# Designing a nanobody against a PLD phosphodiesterase domain-containing protein

The target is a PLD phosphodiesterase domain-containing protein from unclassified Bacteroidota.

Target sequence: MIILYGEELVKELRKHSDNLTERLWIAVPFIGGLQSVRKIIGKNWIENPNVSIRLLTDTDEFNHFNSETIQLIHERGEIKHLSGLHAKIFITDNDCLITSANLTNTAFSKRHEIGIYLDNKASNDTIEVFEEWWKKAEKVSLENLNQLIKKKTTSTEEQSGNHLKTIWVLPSDP

Starting nanobody, numbered sequentially along its chain: QVQLVESGGGLVQPGRSLRLSCAASGYEFTFIYMAWYRQAPGKQRELVASIIGDDITDYADSVKGRFTISRDNGKNTVYLQMNSLKPEDTAVYYCNVKARNYWGQGTQVTVSS

Folding the sequences together gives this model.
């Protein structure tokens, strides 16, 4: 096992995510835009129908995710909500990245982030933890997704497009 | 139920243009990742162009510079502008939703003198 940091973190994640055959299961609290996701995990996960896609996240904070990205993930796979989720785990087939980095460009390009890729028993134990959380997490239905996106759109319009009041713009990347 | 309906195909002379449309219905959101494929008689279906969001596009080498994929998010419609058409562009063109692997029935494009 080798400690990954700097550009080696995203390079190693892309090496795995470009060659998926079984699964891409992600637990993260923060999710960046389409360009960020394309850079960090590529597009093999979308294009290969044999790859199982799961996103475990905390949807209580609507400004923690990009609307288009979460729509794309919902189209291709399943999203579940787990209140208080703060893990950053990328399960790529039978190997797992445990990291400090969220699925955001800022985390992988601008911040000091660290991670480790696990295999064998440690990877299997991580997958079992994900499955345990997944079982008790709540499905994000199409109706839930519509409500989340609607709420986010309304907040963005009030902050950026309505000039009748001074409104502080919230950052899209924590 | 999701339906994809392609239109805009036809018979044209080499060097002319066509604009294909794919209208998606039966889904409340815009499909984020859409593509055009084509299949000539006796050949395998091949990717022509794809779009993720509004502006993340990819093209087959054989059409790059001649074809342009675009979309109208308000109508959930994706377009393929095909310029400088060649006889080798003759095929049935299919619209595809990448994330769900949904396909339309296709529209015929024939480029012939």
């Amino acid at each position: 096992m080798i400690i990954l940091y700097g550009e080696e973190l995203v390079k190693e994640l892309r090496k795995h995510s470009d060659n998926l055959t079984e699964r891409l299961w992600i637990a993260v609290p923060f999710i960046g835009g389409l360009q960020s996701v394309r850079k960090i995990i590529g597009k093999n996960w979308i294009e290969n129908p044999n790859v199982s896609i799961r996103l475990l996240t905390d949807t209580d904070e609507f400004n923690h995710f990009n609307s288009e990205t979460i729509q794309l993930i919902h189209e291709r796979g399943e999203i579940k909500h787990l209140s208080g989720l703060h893990a950053k785990i990328f399960i790529t087939d039978n190997d797992c990245l445990i990291t400090s980095a969220n699925l955001t460009n800022t985390a992988f390009s601008k911040r000091h982030e660290i991670g480790i890729y696990l295999d064998n028993k440690a990877s299997n134990d991580t997958i079992e933890v994900f499955e345990e959380w997944w079982k008790k997490a709540e499905k994000v239905s199409l109706e839930n997704l519509n409500q989340l996106i609607k709420k986010k759109t309304t907040s963005t319009e009030e902050q950026s497009g309505n000039h009748l009041k001074t409104i502080w713009v919230l950052p899209s990347d924590p | 139920q999701v339906q994809l309906v392609e239109s805009g195909g036809g018979l044209v002379q080499p060097g002319r243009s066509l604009r294909l449309s794919c209208a998606a219905s039966g889904y409340e959101f815009t499909f984020i990742y859409m593509a055009w494929y084509r299949q000539a008689p006796g050949k395998q279906r091949e990717l022509v162009a794809s779009i993720i969001g509004d502006d993340i596009t990819d093209y087959a080498d054989s059409v790059k510079g001649r074809f342009t994929i675009s979309r109208d998010n308000g109508k959930n419609t994706v377009y393929l502008q095909m310029n400088s058409l060649k006889p080798e562009d003759t095929a049935v063109y299919y619209c595809n939703v990448k994330a769900r692997n949904y396909w339309g029935q296709g529209t015929q494009v024939t480029v012939s003198s």

All structures and mutation effects described here are inferred from computational predictions, with nothing measured experimentally.

## The CDR2 and CDR1 loops

The first design makes G53Y in the binder's CDR2, and predicted affinity is lower than for the starting nanobody. Gly53 only grazes the target's Leu34 and Glu68, whereas tyrosine packs against both. In CDR1, contact with the target's Glu75 passes from Phe31 to Ile32. The added bulk may disturb the neighboring loop more than it helps, and the starting sequence remains the current lead.

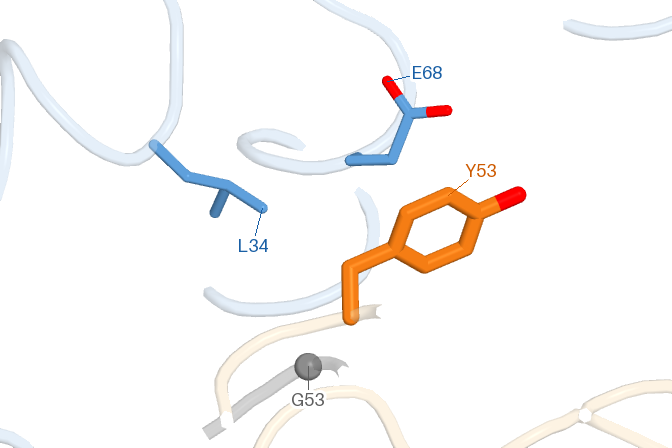
G53Y beside target Leu34 and Glu68, with the old residue in gray, the new one in orange and the target's residues in blue. In every panel, a dashed line is a polar contact in that particular model; the text counts only contacts that most of the models share.

With Y33K in CDR1, predicted affinity is much lower. The binder's Tyr33 lies against the target's Ile46 and Glu47 and forms a hydrogen bond with the latter. Lysine could in principle pair with that glutamate, but the model cannot place this variant reliably. A flexible, charged chain is probably a poor substitute for the broad ring.

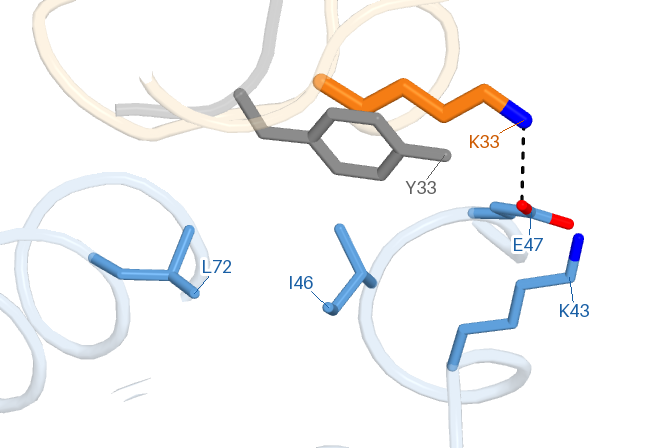
Y33K among target Lys43, Ile46, Glu47 and Leu72.

Y33T, at the same position, lowers predicted affinity. Threonine still touches the target's Glu47, but loses Ile46 and the hydrogen bond. The nanobody shifts, making new contacts through Thr30 and Phe31 while its Phe29 leaves the target's Leu142, Leu145 and Asn146. Keeping a hydroxyl group seems insufficient without tyrosine's reach.

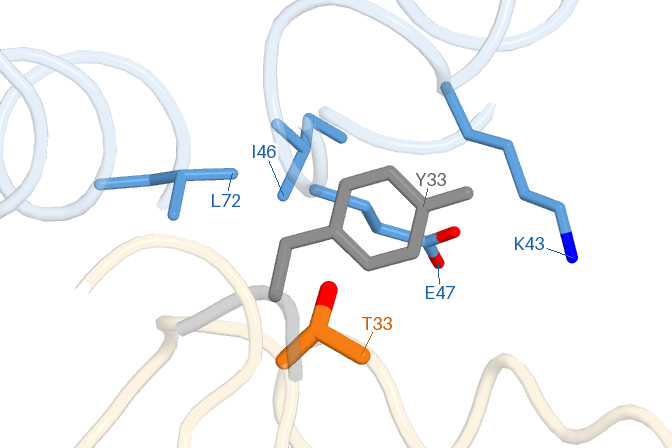
Y33T with target Lys43, Ile46, Glu47 and Leu72.

The Y33D design has much lower predicted affinity than the current lead. No dependable binding pose emerges, so there are no new contacts to examine. Aspartate removes the ring and would bring a negative charge toward the target's Glu47, either of which could be costly.

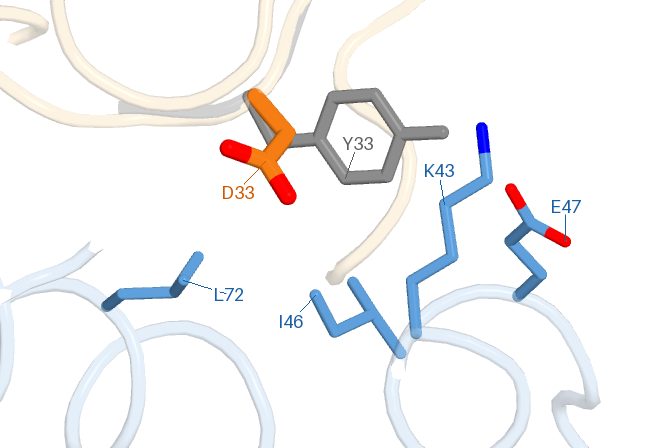
Y33D laid onto the earlier design's pose, near target Lys43, Ile46, Glu47 and Leu72.

Back in CDR2, I52V gives higher predicted affinity. Ile52 touches the target's Leu34 and Lys43; valine, one carbon smaller, keeps only Leu34, and the binder's Asp58 now packs against Lys43. In CDR1, Tyr33 trades its hydrogen bond to the target's Glu47 for a backbone bond to Glu75. The binder's Asp54 also no longer sits close to the like-charged Glu68. The smaller hydrophobic side chain may let both loops settle more comfortably. This design becomes the current lead.

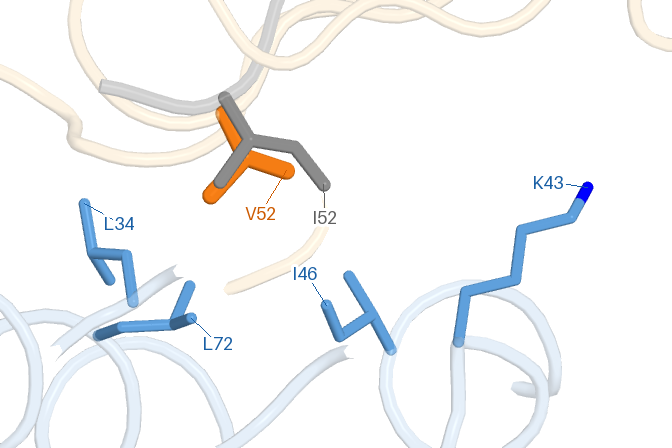
I52V alongside target Leu34, Lys43, Ile46 and Leu72.

Predicted affinity is much lower when D58W is added in CDR2. In the current lead, Asp58 forms a salt bridge with the target's Arg38 and rests against Lys43. Neutral, bulky tryptophan cannot make that bridge and meets Glu47 instead. The pose moves, separating the binder's Phe29 from target Leu142 and its Ile32 from target Leu34. This basic patch appears to suit an acidic partner.

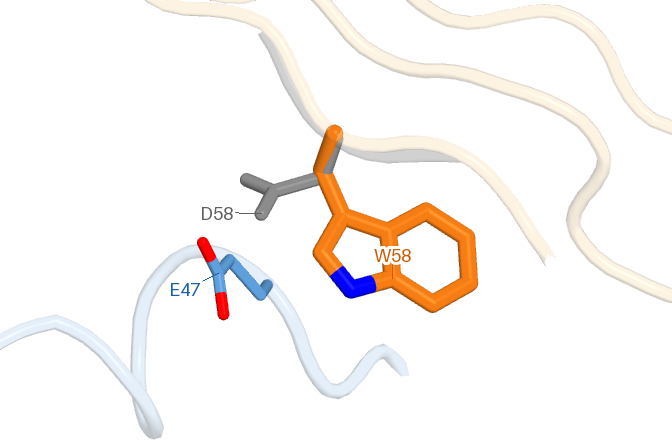
D58W near target Glu47, with the old binder laid onto the new pose.

The CDR1 mutation Y33H also leaves predicted affinity far lower. Histidine preserves the contact with the target's Ile46 and the backbone hydrogen bond to Glu75, but loses Glu47. Next door, the binder's Ile32 lets go of target Glu68. Aromatic character alone is apparently not enough, perhaps because the smaller ring cannot span Ile46 and Glu47.

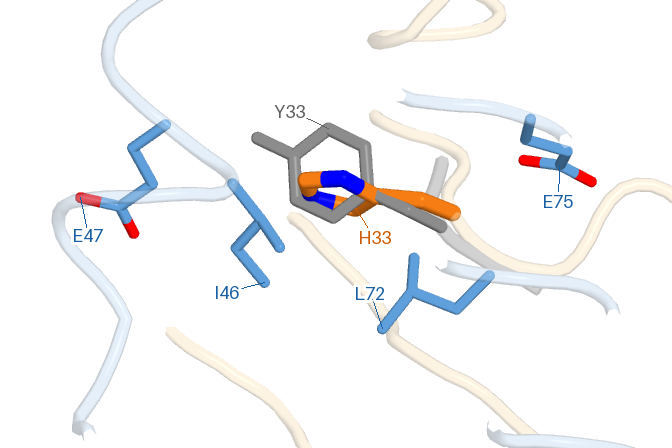
Y33H with target Ile46, Glu47, Leu72 and Glu75.

## CDR3 and the loops beside it

K98G, in CDR3, raises predicted affinity. Lys98 packs against the target's Glu47 and donates a hydrogen bond to its backbone, while glycine merely brushes Glu75. Other binder residues gain, however: Tyr33 recovers its hydrogen bond to target Glu47, Asn101 bonds to the backbone of target Glu75, and Tyr27 packs on target Leu142. Removing a long side chain may give its neighbors room to fit. The current lead now carries I52V and K98G.

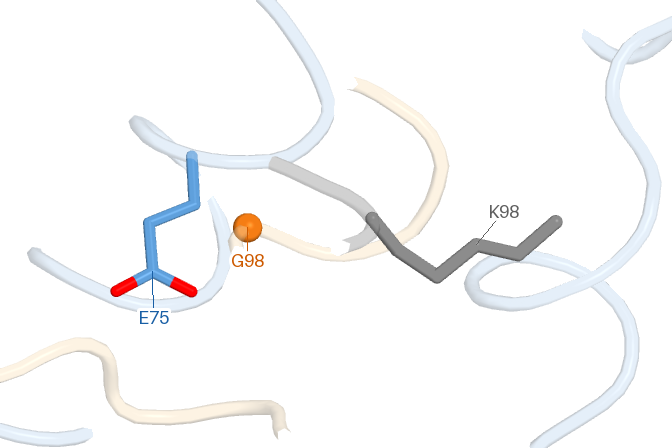
K98G near target Glu75, with the old binder laid onto the new pose.

Combining G53K and D58E in CDR2 gives much lower predicted affinity. Where Gly53 scarcely meets the target's Leu34, lysine packs on Leu34 and Glu68 and forms a salt bridge with the latter. Glu58 keeps aspartate's bridge to target Arg38 and adds one to Lys43. The binder's Tyr33, though, loses its hydrogen bond to target Glu47. The contacts do not readily explain so large a drop, and neither mutation can be singled out.

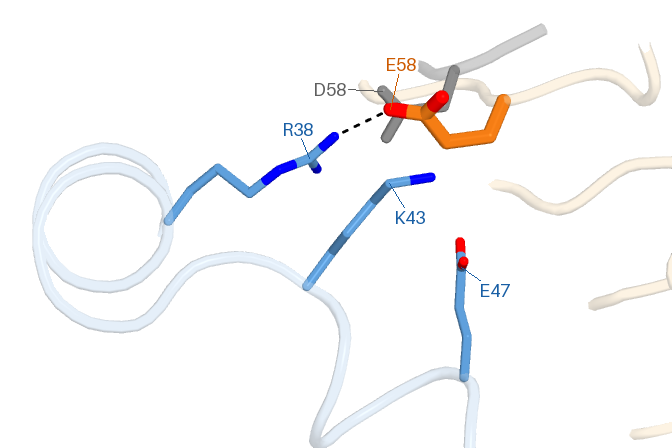
The D58E mutation of this pair, with target Arg38, Lys43 and Glu47.

For the CDR1 pair Y27W and Y33V, predicted affinity is far lower. Trp27 rests on the target's Leu142 just as tyrosine does. Val33 retains target Ile46 and the backbone bond to Glu75, but gives up both packing and hydrogen bonding with Glu47. The binder's framework Leu47 picks up that glutamate, while its Val52 loses target Leu34. Earlier results make position 33 the likelier cause, although this design cannot separate the two.

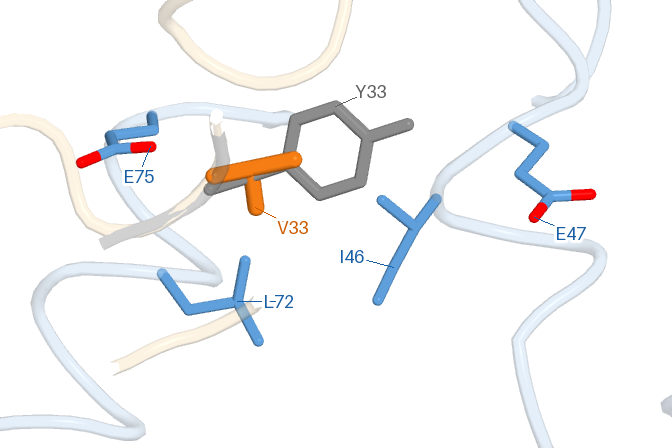
The Y33V mutation of this pair, with target Ile46, Glu47, Leu72 and Glu75.

N101G in CDR3 leaves predicted affinity essentially unchanged. Asn101 forms a hydrogen bond with the backbone of the target's Glu75, and glycine makes no lasting contact. That bond seems to contribute little, as often happens when water can take a polar group's place. The current lead keeps its asparagine.

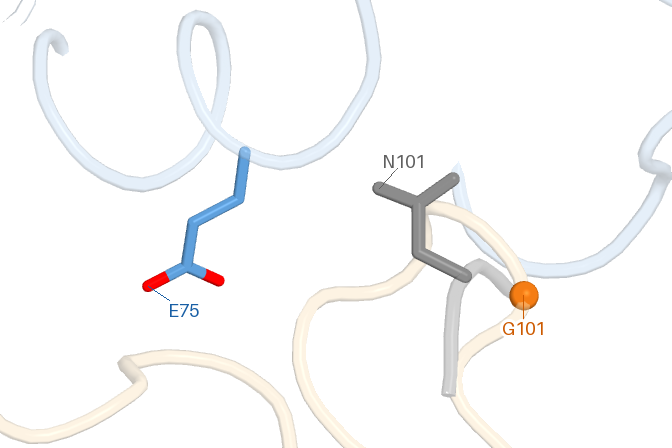
N101G beside target Glu75.

With I32P in CDR1, predicted affinity is about the same. Ile32 packs against the target's Leu34, Glu68, Gln71, Leu72 and Glu75. Proline keeps Glu68, Gln71 and Leu72 but, having no backbone NH, loses the hydrogen bond to Glu75; the binder's Tyr33 loses its own as well. New contacts may compensate, including a salt bridge from binder Glu28 to target Lys150 and a hydrogen bond from binder Asp55 to target Gln35. The mutation is not carried forward.

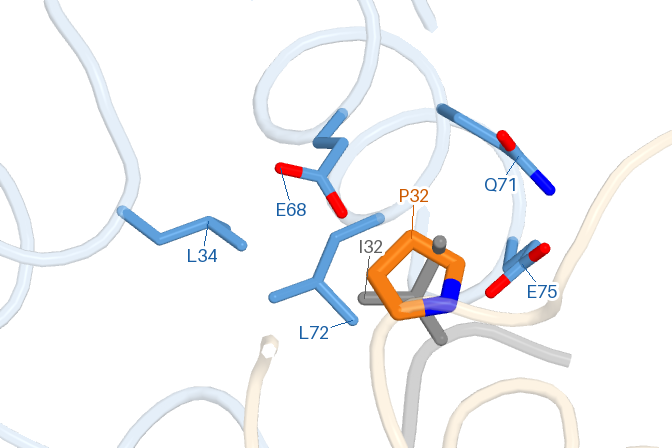
I32P among target Leu34, Glu68, Gln71, Leu72 and Glu75.

The CDR3 mutation R100Y makes no appreciable difference to predicted affinity. Arg100 lies against Pro49 in a target loop, and tyrosine keeps this contact while adding Glu47. Either long side chain can apparently cover the proline, so positive charge seems dispensable here. The current lead retains arginine.

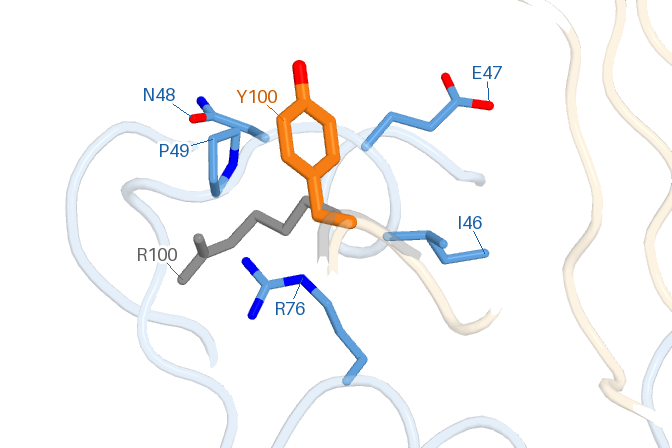
R100Y with target Ile46, Glu47, Asn48, Pro49 and Arg76.

Predicted affinity is higher when A99S and N101Y are made together in CDR3. Ala99 packs on the target's Arg76, whereas serine only skims Arg76 and Glu75. Tyr101 gives up asparagine's bond to the Glu75 backbone and finds no steady partner. The gains appear in CDR1: Tyr27 bonds to target Asn146, Glu28 forms a salt bridge with target Lys150, and Phe29 exchanges target Leu142 for Lys150. The benefit may therefore be indirect, and it cannot be assigned to either mutation alone. Both join the current lead.

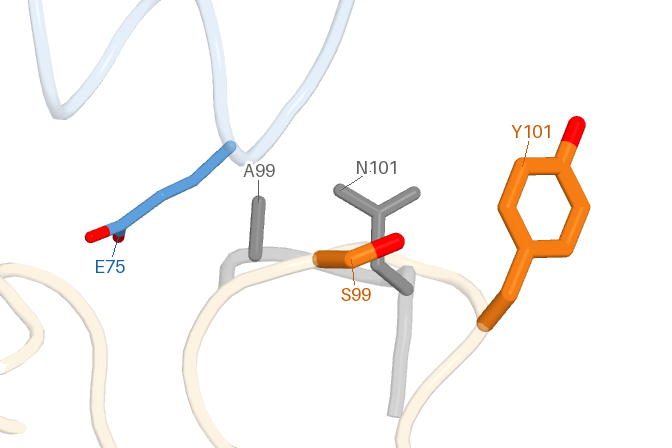
A99S and N101Y, with target Glu75 shown and the old binder laid onto the new pose.

## Contacts across the three loops

I32R in CDR1 makes predicted affinity much lower. Arginine keeps most of isoleucine's contacts and adds a salt bridge to the target's Glu68, but loses Leu34. Nearby, the binder's Tyr27 loses its bond to target Asn146, and its Glu28 and Phe29 leave target Lys150 for other partners. Since proline also loses Leu34 without a penalty, arginine's length and charge are the more plausible problem.

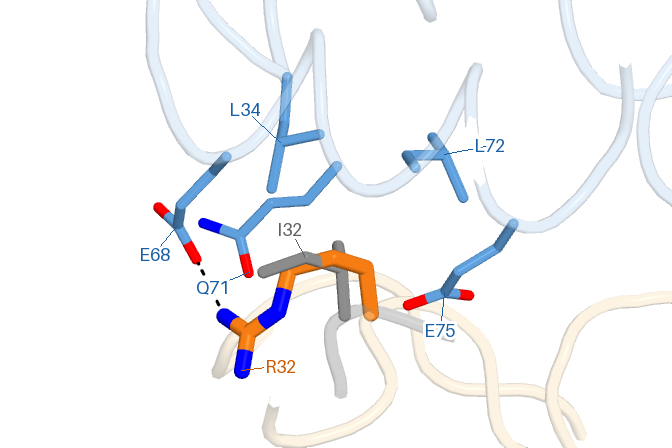
I32R among target Leu34, Glu68, Gln71, Leu72 and Glu75.

In this background, the CDR2 mutation D58W again yields far lower predicted affinity. Asp58 now forms salt bridges with both Arg38 and Lys43 of the target. Tryptophan retains only the packing against Lys43. With no other contacts changing, this comparison supports the inference that the charge pairing matters.

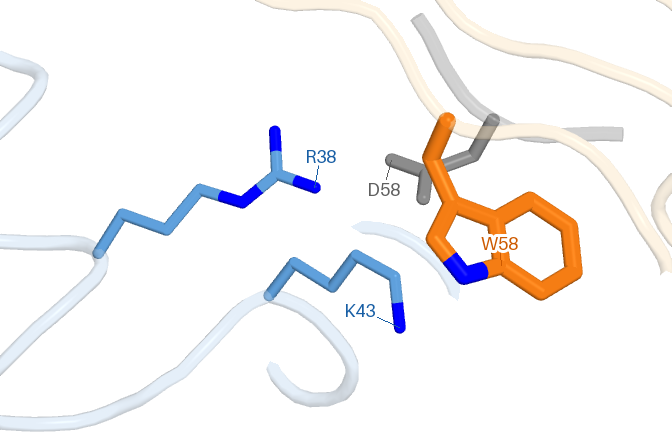
D58W facing target Arg38 and Lys43.

Restoring lysine to CDR3 with G98K lowers predicted affinity sharply. The backbone of Gly98 forms a hydrogen bond with the target's Arg76; lysine loses it and lies against Glu75. The binder's Ser99 gains bonds to target Ile46 and Arg76, but its Tyr27 leaves target Leu142 and Asn146, and its Glu28 leaves target Lys150. Glycine is thus favored over lysine in two backgrounds, probably for its small size or backbone freedom.

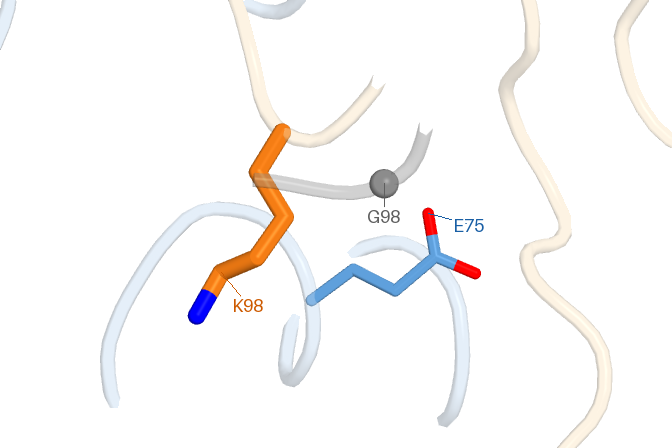
G98K near target Glu75, with the old binder laid onto the new pose.

When Y33D is made in CDR1 of the current lead, predicted affinity is much lower. Tyr33 here packs against the target's Ile46, Glu47 and Arg76, with a hydrogen bond to Glu47 and a backbone bond to Glu75. The aspartate variant once more has no trustworthy pose, suggesting that the gains elsewhere cannot replace this anchor.

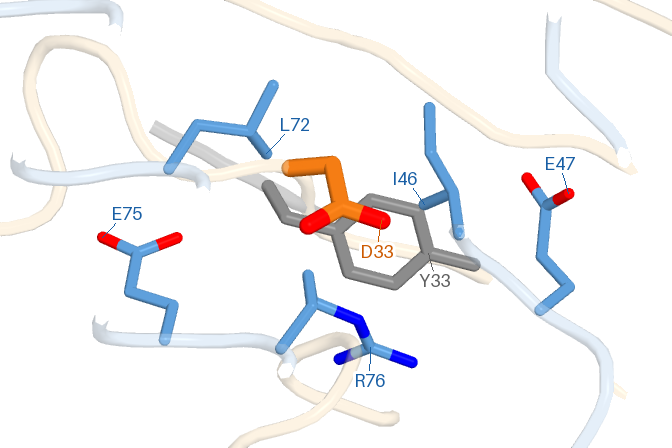
Y33D laid onto the earlier design's pose, with target Ile46, Glu47, Leu72, Glu75 and Arg76.

## The resulting interface

The best design overall carries I52V, K98G, A99S and N101Y. Its predicted affinity is much higher than that of the starting nanobody, and its interface is modelled with confidence.

Final sequence: QVQLVESGGGLVQPGRSLRLSCAASGYEFTFIYMAWYRQAPGKQRELVASIVGDDITDYADSVKGRFTISRDNGKNTVYLQMNSLKPEDTAVYYCNVGSRYYWGQGTQVTVSS

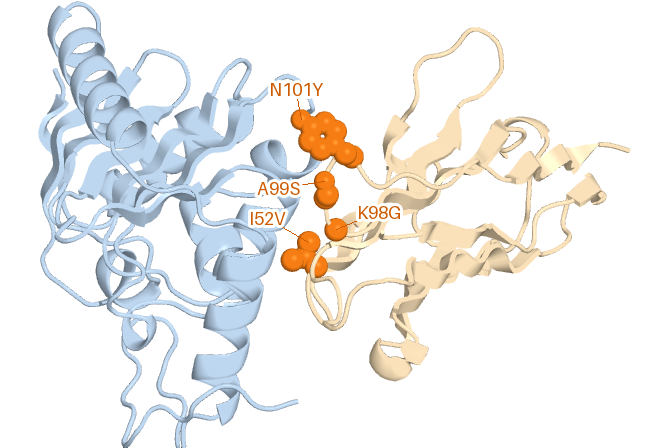
The whole final complex, with the target in pale blue, the binder in pale orange and the side chains that differ from the start as orange spheres.

The predictions favor a binder anchored by CDR1. Tyrosine at position 33 covers the target's Ile46 and hydrogen bonds to Glu47, and every design replacing it fares worse. Position 32 suits a compact, nonpolar residue, isoleucine or proline, against the target helix bearing Glu68, Gln71 and Leu72. The binder's Tyr27, Glu28 and Phe29 extend the interface to target Leu142, Asn146, Ile149 and Lys150, although their individual contributions are not isolated.

In CDR2, the predictions favor valine at position 52 against the target's Leu34, glycine at 53, and aspartate at 58 facing target Arg38 and Lys43. In CDR3, they favor glycine at 98, with Ser99 and Tyr101 supported only as a pair. Position 100 accepts arginine or tyrosine, and position 101 needs no direct contact.

The changes to avoid are replacing the binder's Tyr33, putting tryptophan at 58, and introducing long or bulky side chains at 32, 53 or 98. An extra salt bridge is no guarantee of higher predicted affinity: both designs that aim a positive side chain at the target's Glu68 fare much worse. This surface appears to reward mutations that leave room for the surrounding loops to fit.